# Tuning a minibinder against a cupin domain protein

The target was a cupin type-2 domain-containing protein from Gemmatimonadaceae.

Target sequence: MFVTPLVAGPDSGTDASIRRFRTRVRVRGDASGNAASVLEHALAPGCVAMPVHRHDACEVLHVLEGALWLWLDGAEQRLAAGSSVVIPPGARHTFWVDVDAPAPARVLAVVAPGGMERYYEDVAAHVPRDAGRGPDMDGVLAACARHGVEPDMMSLYDLIARHGLSLA

Starting binder sequence: MTDIEIVEKMKKVSNGNPEDQHKAGRLWLDLKELGEPGYDNLSPEKKKKYEKIYKELMKLLEELEKR

Co-folded model of the target and the binder:
């Protein structure tokens, strides 16, 4: 199997956004021979991306702009632009942008092995684009199971209530 | 009840059951979305809808507590 060199410009990639949790797929898993996927997220002030969750793939986050709050295995910490974090396989994590943040955060996610973009695409199919309808939660949970993503739904409600957040 | 009080109640009465957490969570998220402008800023029709969902959530929490 050949992996062809790829040079992708800053505006390249495809959309896998889930409403206000903006996601662009910069490098798909199959483009790297399943070595990694590269995703870029943007998240508005006051938004939480998803519930605390875990998966077998290792994830590295690098904050490109703004600041990100990270929940990782029970600890909450603020990551300024330029910060990097390793989320080991199986570690429980999520992130949000503080309600009082002056600007959105942009973050790069490198996930190894590749293929996590398919999870985002699958979940997006179960979340209506307009805010007036709730998500198909049975479909979202089934998508999580298909992709080996284990969510803690109560954590989402807790974070929203405790930090005054909105679900993306 | 405040959002924190509601979520703490949800945790207590669901007792770790994912289906009950999901049910209560859906109602609460609907309230959060509907109430984003602030309850006092809602039209009368939206206030009635908000109150209906709130009552449904409270009823569900009471039912779960009795288990």
């Amino acid at each position: 199997m050949f992996v062809t060199p790829l040079v992708a410009g800053p505006d390249s990639g495809t959309d896998a956004s889930i409403r206000r949790f903006r996601t662009r797929v910069r490098v798909r898993g199959d483009a790297s021979g399943n070595a990694a996927s590269v995703l870029e997220h943007a998240l508005a002030p006051g938004c939480v991306a998803m519930p605390v969750h875990r998966h077998d793939a290792c994830e590295v986050l690098h904050v490109l702009e703004g600041a990100l709050w990270l929940w990782l295995d029970g600890a909450e910490q603020r990551l300024a632009a330029g910060s990097s974090v390793v989320i080991p396989p199986g570690a429980r994590h999520t992130f949000w942008v503080d309600v009082d943040a002056p600007a959105p955060a942009r973050v790069l996610a490198v996930v190894a092995p590749g293929g996590m973009e398919r999870y985002y695409e699958d979940v997006a199919a179960h979340v209506p684009r307009d805010a007036g309808r709730g998500p198909d939660m049975d479909g979202v949970l089934a998508a999580c199971a298909r992709h080996g993503v284990e969510p803690d739904m109560m954590s989402l409600y807790d974070l929203i209530a405790r930090h005054g957040l909105s679900l993306a | 009840m405040t959002d924190i009080e509601i979520v703490e109640k949800m945790k207590k009465v669901s007792n770790g059951n994912p289906e009950d957490q999901h049910k209560a969570g859906r109602l609460w998220l609907d309230l959060k979305e509907l109430g984003e402008p602030g309850y006092d800023n809602l039209s009368p029709e939206k206030k009635k809808k908000y109150e209906k969902i709130y009552k449904e959530l409270m009823k569900l929490l009471e039912e779960l507590e009795k288990r």

All structures and binding effects described here were computed, not measured.

## Candidate 1: Ile4Val + Gln21Arg + Gly25Asp

In the starting binder, the first incumbent, Ile4 rested on target Ala161, Gln21 lay against target Met154, and Gly25 grazed target Tyr157. Replacing all three was predicted to be severely damaging, and the incumbent stayed. No reliable bound arrangement emerged, so the cause is uncertain, although an aspartate may have crowded the tyrosine ring.

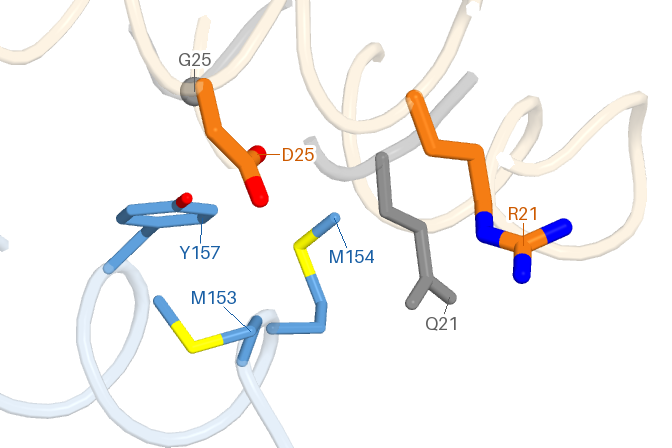
Gln21Arg + Gly25Asp laid onto the earlier design's pose near target Met153, Met154 and Tyr157, with old side chains gray, new ones orange and target residues blue. Here and below, any dashes link polar atoms that lie close in one sampled model; the text counts only contacts that most of the models share.

## Candidate 2: Arg26Thr + Glu33Trp

On the binder's second helix, Arg26 packed against target Met137, while Glu33 only skimmed the target loop from Ala131 to Arg133. The pair was computed to be favorable and became the incumbent. Trp33 nestled among target Arg19, Val127, Arg133, Gly134, Pro135 and Ala168, whereas Thr26 made only light contact. Binder Leu29 also reached target Met137, and binder Glu36 gained a salt bridge to target Arg19. A broad indole ring spanning several loops is the likeliest explanation, though neither substitution was tested alone.

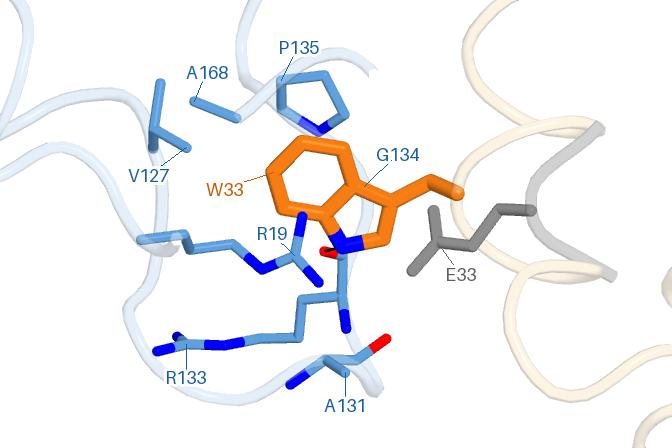
Glu33Trp among target Arg19, Val127, Arg133, Gly134, Pro135 and Ala168.

## Candidate 3: Gly25Val + Trp28Leu + Glu36Thr

Binder Gly25 sat close to target Tyr157, Trp28 covered target Tyr157 and Ile160, and the loop residue Glu36 paired with target Arg19 and Arg20. This combination was computed to be strongly unfavorable and was dropped. The complex could not be modelled with confidence. Added bulk at position 25 and the loss of an aromatic ring at 28 were both plausible causes.

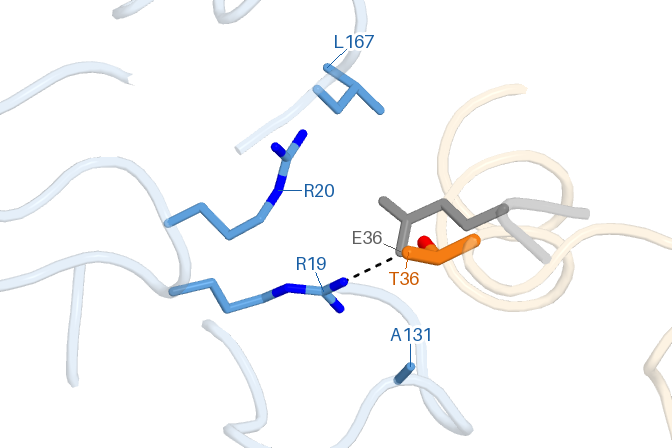
Glu36Thr beside target Arg19 and Arg20.

## Candidate 4: Gly25Tyr + Leu29Tyr

Tyrosines replaced Gly25, at the edge of target Tyr157, and Leu29, which touched target Met137, Tyr157 and Leu167. The change was predicted to be highly damaging, leaving the incumbent in place. Again there was no dependable pose to inspect. Two large rings one helical turn apart may have held the helix away from the target.

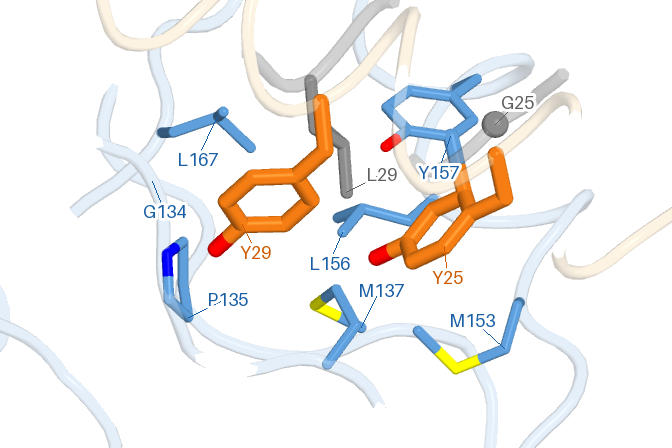
Gly25Tyr + Leu29Tyr near target Met137, Tyr157 and Leu167.

## Candidate 5: Lys11Arg + Asp30Thr + Lys32Tyr

Lys11, on the binder's first helix, lay along target Met154 and formed a salt bridge with target Asp158. Binder Asp30 and Lys32 brushed target Gly134 and Ile160, respectively. Computed to be very unfavorable, the candidate was discarded. Arg11 lost the salt bridge, while Thr30 settled against target Gly134. Tyr32 met target Ile160, Ser166 and Leu167 and hydrogen-bonded to the backbone of target Leu165. These added contacts may not have compensated for the lost charge pair or the removal of Asp30's charge.

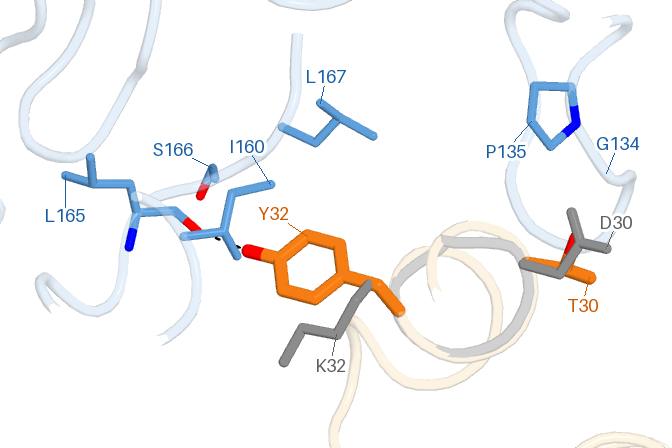
Asp30Thr + Lys32Tyr with target Gly134, Ile160, Leu165, Ser166 and Leu167.

## Candidate 6: Thr26Arg + Leu29Phe + Lys49Met

Binder Thr26 lightly touched target Met137 and Tyr157, Leu29 packed against both and against target Leu167, and Lys49 on the third helix grazed target Gly132. The substitutions were predicted to be damaging and were not kept. Arg26 formed a salt bridge with target Asp138, Phe29 additionally reached target Pro135, and Met49 leaned on target Gly132. These contacts do not explain the loss, though position 29 may suit leucine better than an aromatic ring.

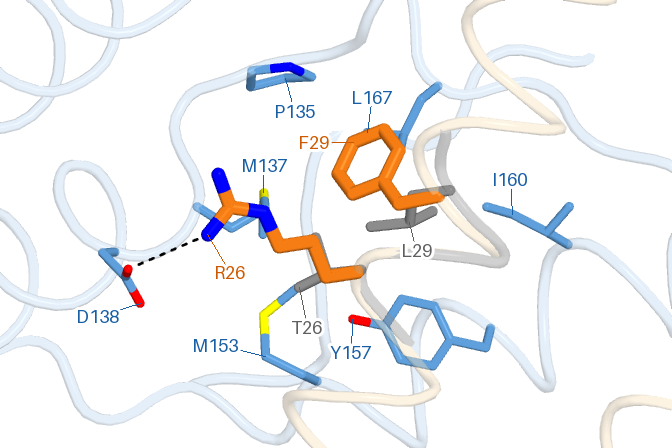
Thr26Arg + Leu29Phe with target Pro135, Met137, Asp138, Tyr157 and Leu167.

## Candidate 7: Glu8Asp + Thr26Ser

Binder Glu8 lay near the like charge of target Asp158, and Thr26 skimmed target Met137 and Tyr157. Trimming both was predicted to be tolerated, with no clear gain, so the incumbent remained. Ser26 rested on target Met137, while Asp8 still faced the target's aspartate. Exchanging one acid for another presumably left any repulsion intact.

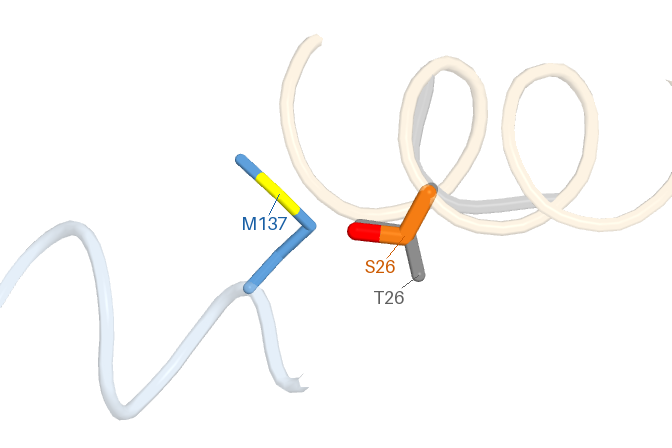
Thr26Ser next to target Met137.

## Candidate 8: Glu19Asp + Glu36Gly + Lys49Glu

Binder Glu19 had no persistent partner on the target, Glu36 held salt bridges to target Arg19 and Arg20, and Lys49 just reached target Gly132. Together the substitutions were predicted to be advantageous, and all three entered the incumbent. Neither Asp19 nor Gly36 made lasting contact, and Glu49 only brushed target Arg133. The gains lay elsewhere: binder Leu29 met target Leu156, while Trp33 added packing with target Ile18 and a backbone hydrogen bond to target Arg19. A more flexible loop may have let the helix seat better, and the charge reversal at 49 may have suited the nearby arginine.

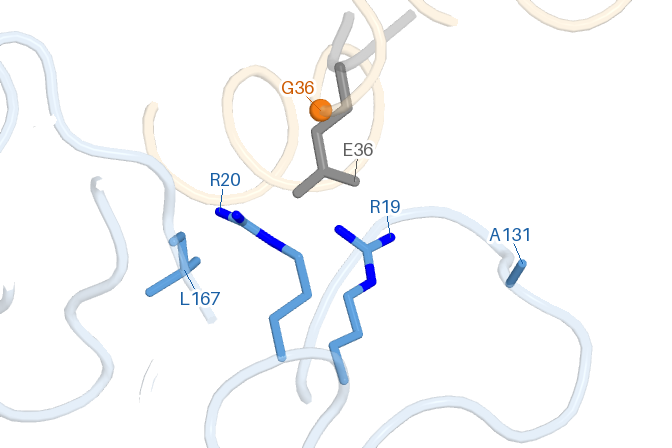
Glu36Gly near target Arg19, Arg20, Ala131 and Leu167.

## Candidate 9: Ser14Thr + Lys32Val

Binder Ser14 made no consistent target contact, and Lys32 lay at the fringe of target Ile160 and Leu167. The effect was computed to be roughly neutral, and the incumbent was retained. Thr14 grazed target Met154, and Val32 packed against target Ile160, Ser166 and Leu167. However, binder Glu56 lost its salt bridge to target Arg133, so gains and losses may have cancelled.

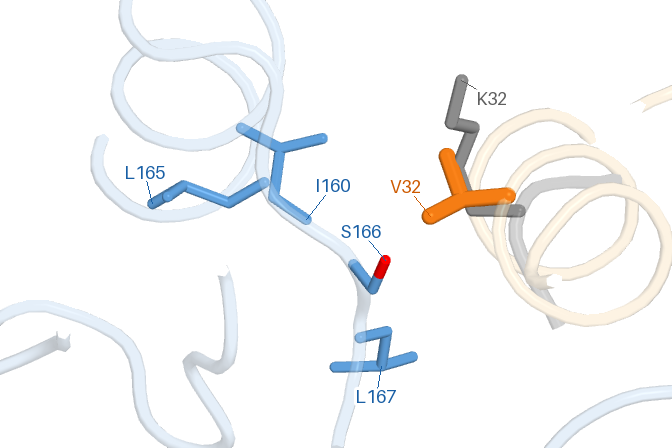
Lys32Val beside target Ile160, Ser166 and Leu167.

## Candidate 10: Asp30Tyr + Glu56Asp

In the incumbent, Asp30 and Glu56 both formed salt bridges with target Arg133, and Asp30 also hydrogen-bonded to the backbone of target Gly134. Changing the two was computed to be unfavorable, so both acids stayed. Tyr30 lay against the same loop without those polar bonds, and the shorter Asp56 fell out of contact. The recent gains of binder Leu29 and Trp33 also vanished, suggesting that the acids helped position the wider interface.

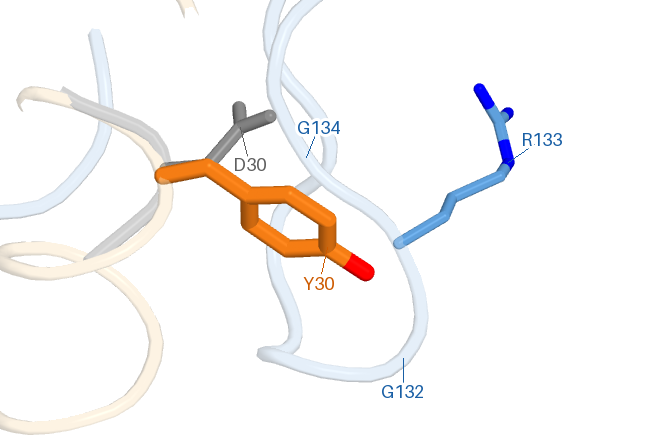
Asp30Tyr alongside target Gly132, Arg133 and Gly134.

## Candidate 11: Trp28Leu + Leu34His

Binder Trp28 spanned target Tyr157 and Ile160, while Leu34 had glancing contact with target Gly132 and Arg133. This pair was predicted to be severely damaging and was set aside. Leu28 reached only the tyrosine. His34 hydrogen-bonded to the backbone of target Gly134, but binder Ile53 parted from target Arg133. Leucine probably covered the target helix too sparsely, although histidine could also have disturbed the fit at the loop.

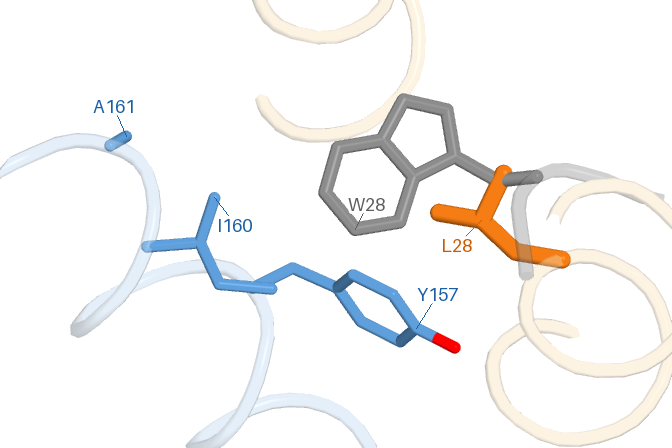
Trp28Leu facing target Tyr157, Ile160 and Ala161.

## Candidate 12: Trp28Phe + Leu34Ala

The same binder residues were changed again: Trp28, on target Tyr157 and Ile160, and Leu34, bordering target Gly132 and Arg133. Computed to be favorable, this candidate became the incumbent. Phe28 kept both partners, and Ala34 just touched target Gly132. Binder Trp33 gained packing with target Arg133 and a hydrogen bond to its backbone, while the backbone of Gly36 bonded to target Ser166. Contacts from binder Val7 to target Asp158 and from Trp33 to target Pro128 were lost. The smaller side chains may have allowed a closer fit while preserving an aromatic face at 28.

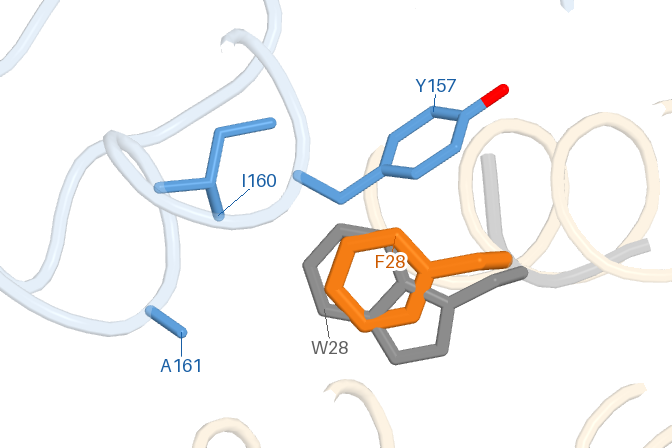
Trp28Phe facing target Tyr157, Ile160 and Ala161.

## Candidate 13: Val7Glu + Lys11Met

On the binder's first helix, Val7 touched target Tyr157, and Lys11 engaged target Met154 and Asp158. Their replacement was predicted to be damaging, and the incumbent held. Glu7 contacted target Tyr157, Asp158 and Ala161 but brought a negative charge beside the aspartate. Met11 retained the methionine contact without the salt bridge. Both substitutions probably worsened the charge balance there.

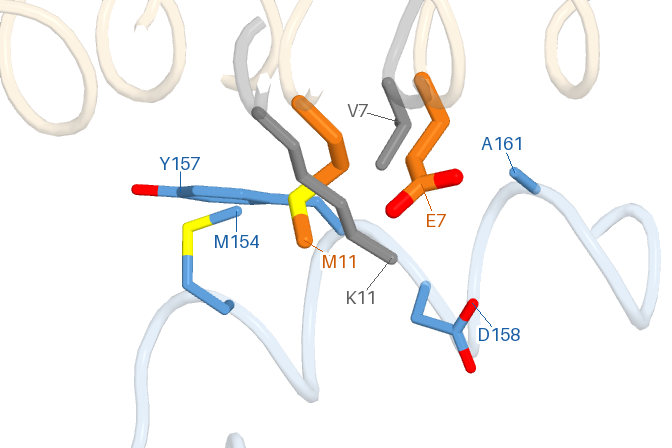
Val7Glu + Lys11Met with target Met154, Tyr157, Asp158 and Ala161.

## Candidate 14: Lys11Arg + His22Phe

Binder Lys11 lay on target Met154 and paired with target Asp158, while His22 touched target Met137 and hydrogen-bonded to target Asp138. The candidate was predicted to be tolerated but did not displace the incumbent. Arg11 preserved the salt bridge this time. Phe22 exchanged the hydrogen bond for packing across target Met137, Asp138 and Leu141, apparently an even trade.

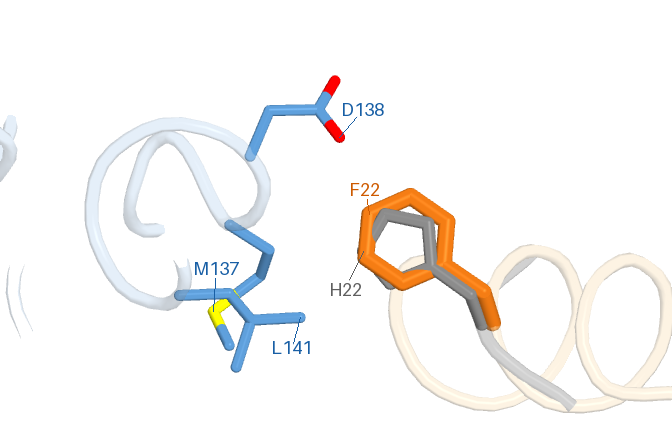
His22Phe near target Met137, Asp138 and Leu141.

## Candidate 15: Asp30Ser + Glu49Arg + Glu56Leu

Three binder acids lay around target Arg133, with Asp30 and Glu56 in salt bridges and Glu49 in light contact. Removing them was computed to be strongly unfavorable, and the incumbent stood. Ser30 merely skimmed target Gly134 and Pro135, Leu56 had no stable partner, and binder Trp33 lost both hydrogen bonds. Arg49 bonded to the backbone of target Gly132, but this probably could not make up for leaving the target's arginine without countercharges.

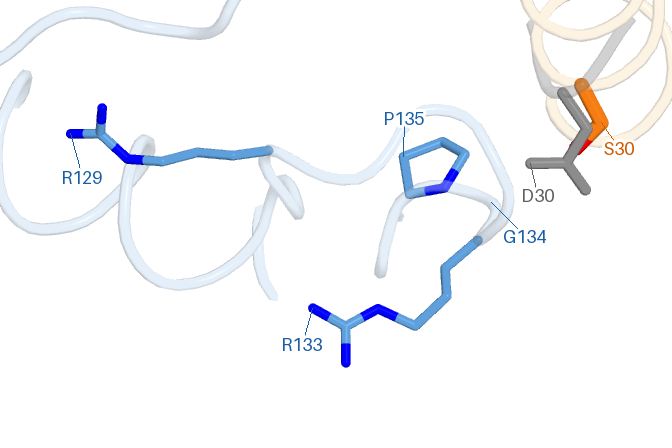
Asp30Ser beside target Arg133, Gly134 and Pro135.

## Candidate 16: Phe28Tyr + Gly36Leu

Binder Phe28 rested on target Tyr157 and Ile160, and the backbone of Gly36 hydrogen-bonded to target Ser166. The substitutions were computed to be unfavorable and were not adopted. Tyr28 kept the same partners. Leu36 packed against target Arg19 but gave up the backbone bond, and binder Trp33 lost its bond to target Arg133. The loop may have depended on glycine's flexibility, though a cost from the added hydroxyl could not be excluded.

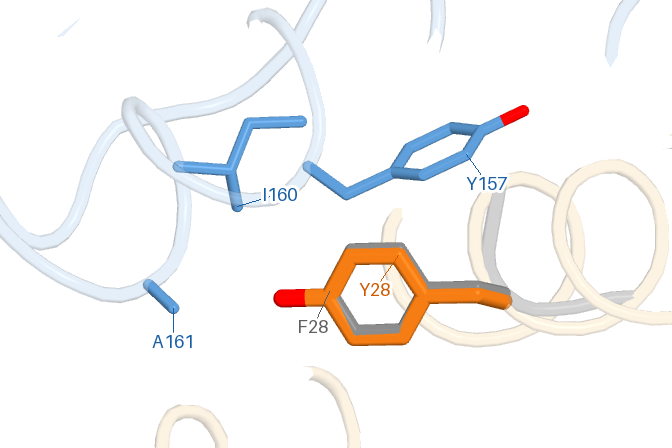
Phe28Tyr facing target Tyr157, Ile160 and Ala161.

## The final design

Candidate 12 was the best overall, carrying Glu19Asp + Arg26Thr + Trp28Phe + Glu33Trp + Leu34Ala + Glu36Gly + Lys49Glu. It was computed to be far more favorable than the starting binder, and its interface was predicted with confidence.

Final binder sequence: MTDIEIVEKMKKVSNGNPDDQHKAGTLFLDLKWAGGPGYDNLSPEKKKEYEKIYKELMKLLEELEKR

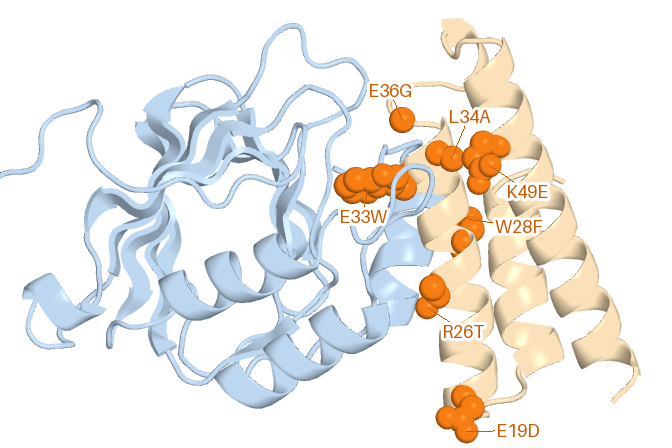
The whole final complex, with the target pale blue, the binder pale orange and side chains that differ from the start as orange spheres.

## What this target wants from a binder

The predictions favor a hydrophobic face on the binder's second helix. Trp33 fills the space among the target loops bearing Arg19, Arg133 and Leu167. Leu29 fits against target Met137, Leu156 and Tyr157, and an aromatic ring at 28, phenylalanine in the best design, covers target Tyr157 and Ile160.

Around this core, they favor complementary charges: binder Asp30 and Glu56 for target Arg133, and a basic residue at 11 for target Asp158. Small residues at binder positions 34 and 36 accompanied gains, while positions 8, 14, 22, 26 and 32 each accepted an alternative with little predicted effect.

The predictions argue against adding a side chain at binder position 25, placing leucine at 28 or an aromatic ring at 29, stripping away the acids around target Arg133, or adding negative charge near target Asp158. Because every candidate combined substitutions, these preferences remain inferences, and extra contacts alone did not ensure better predicted binding.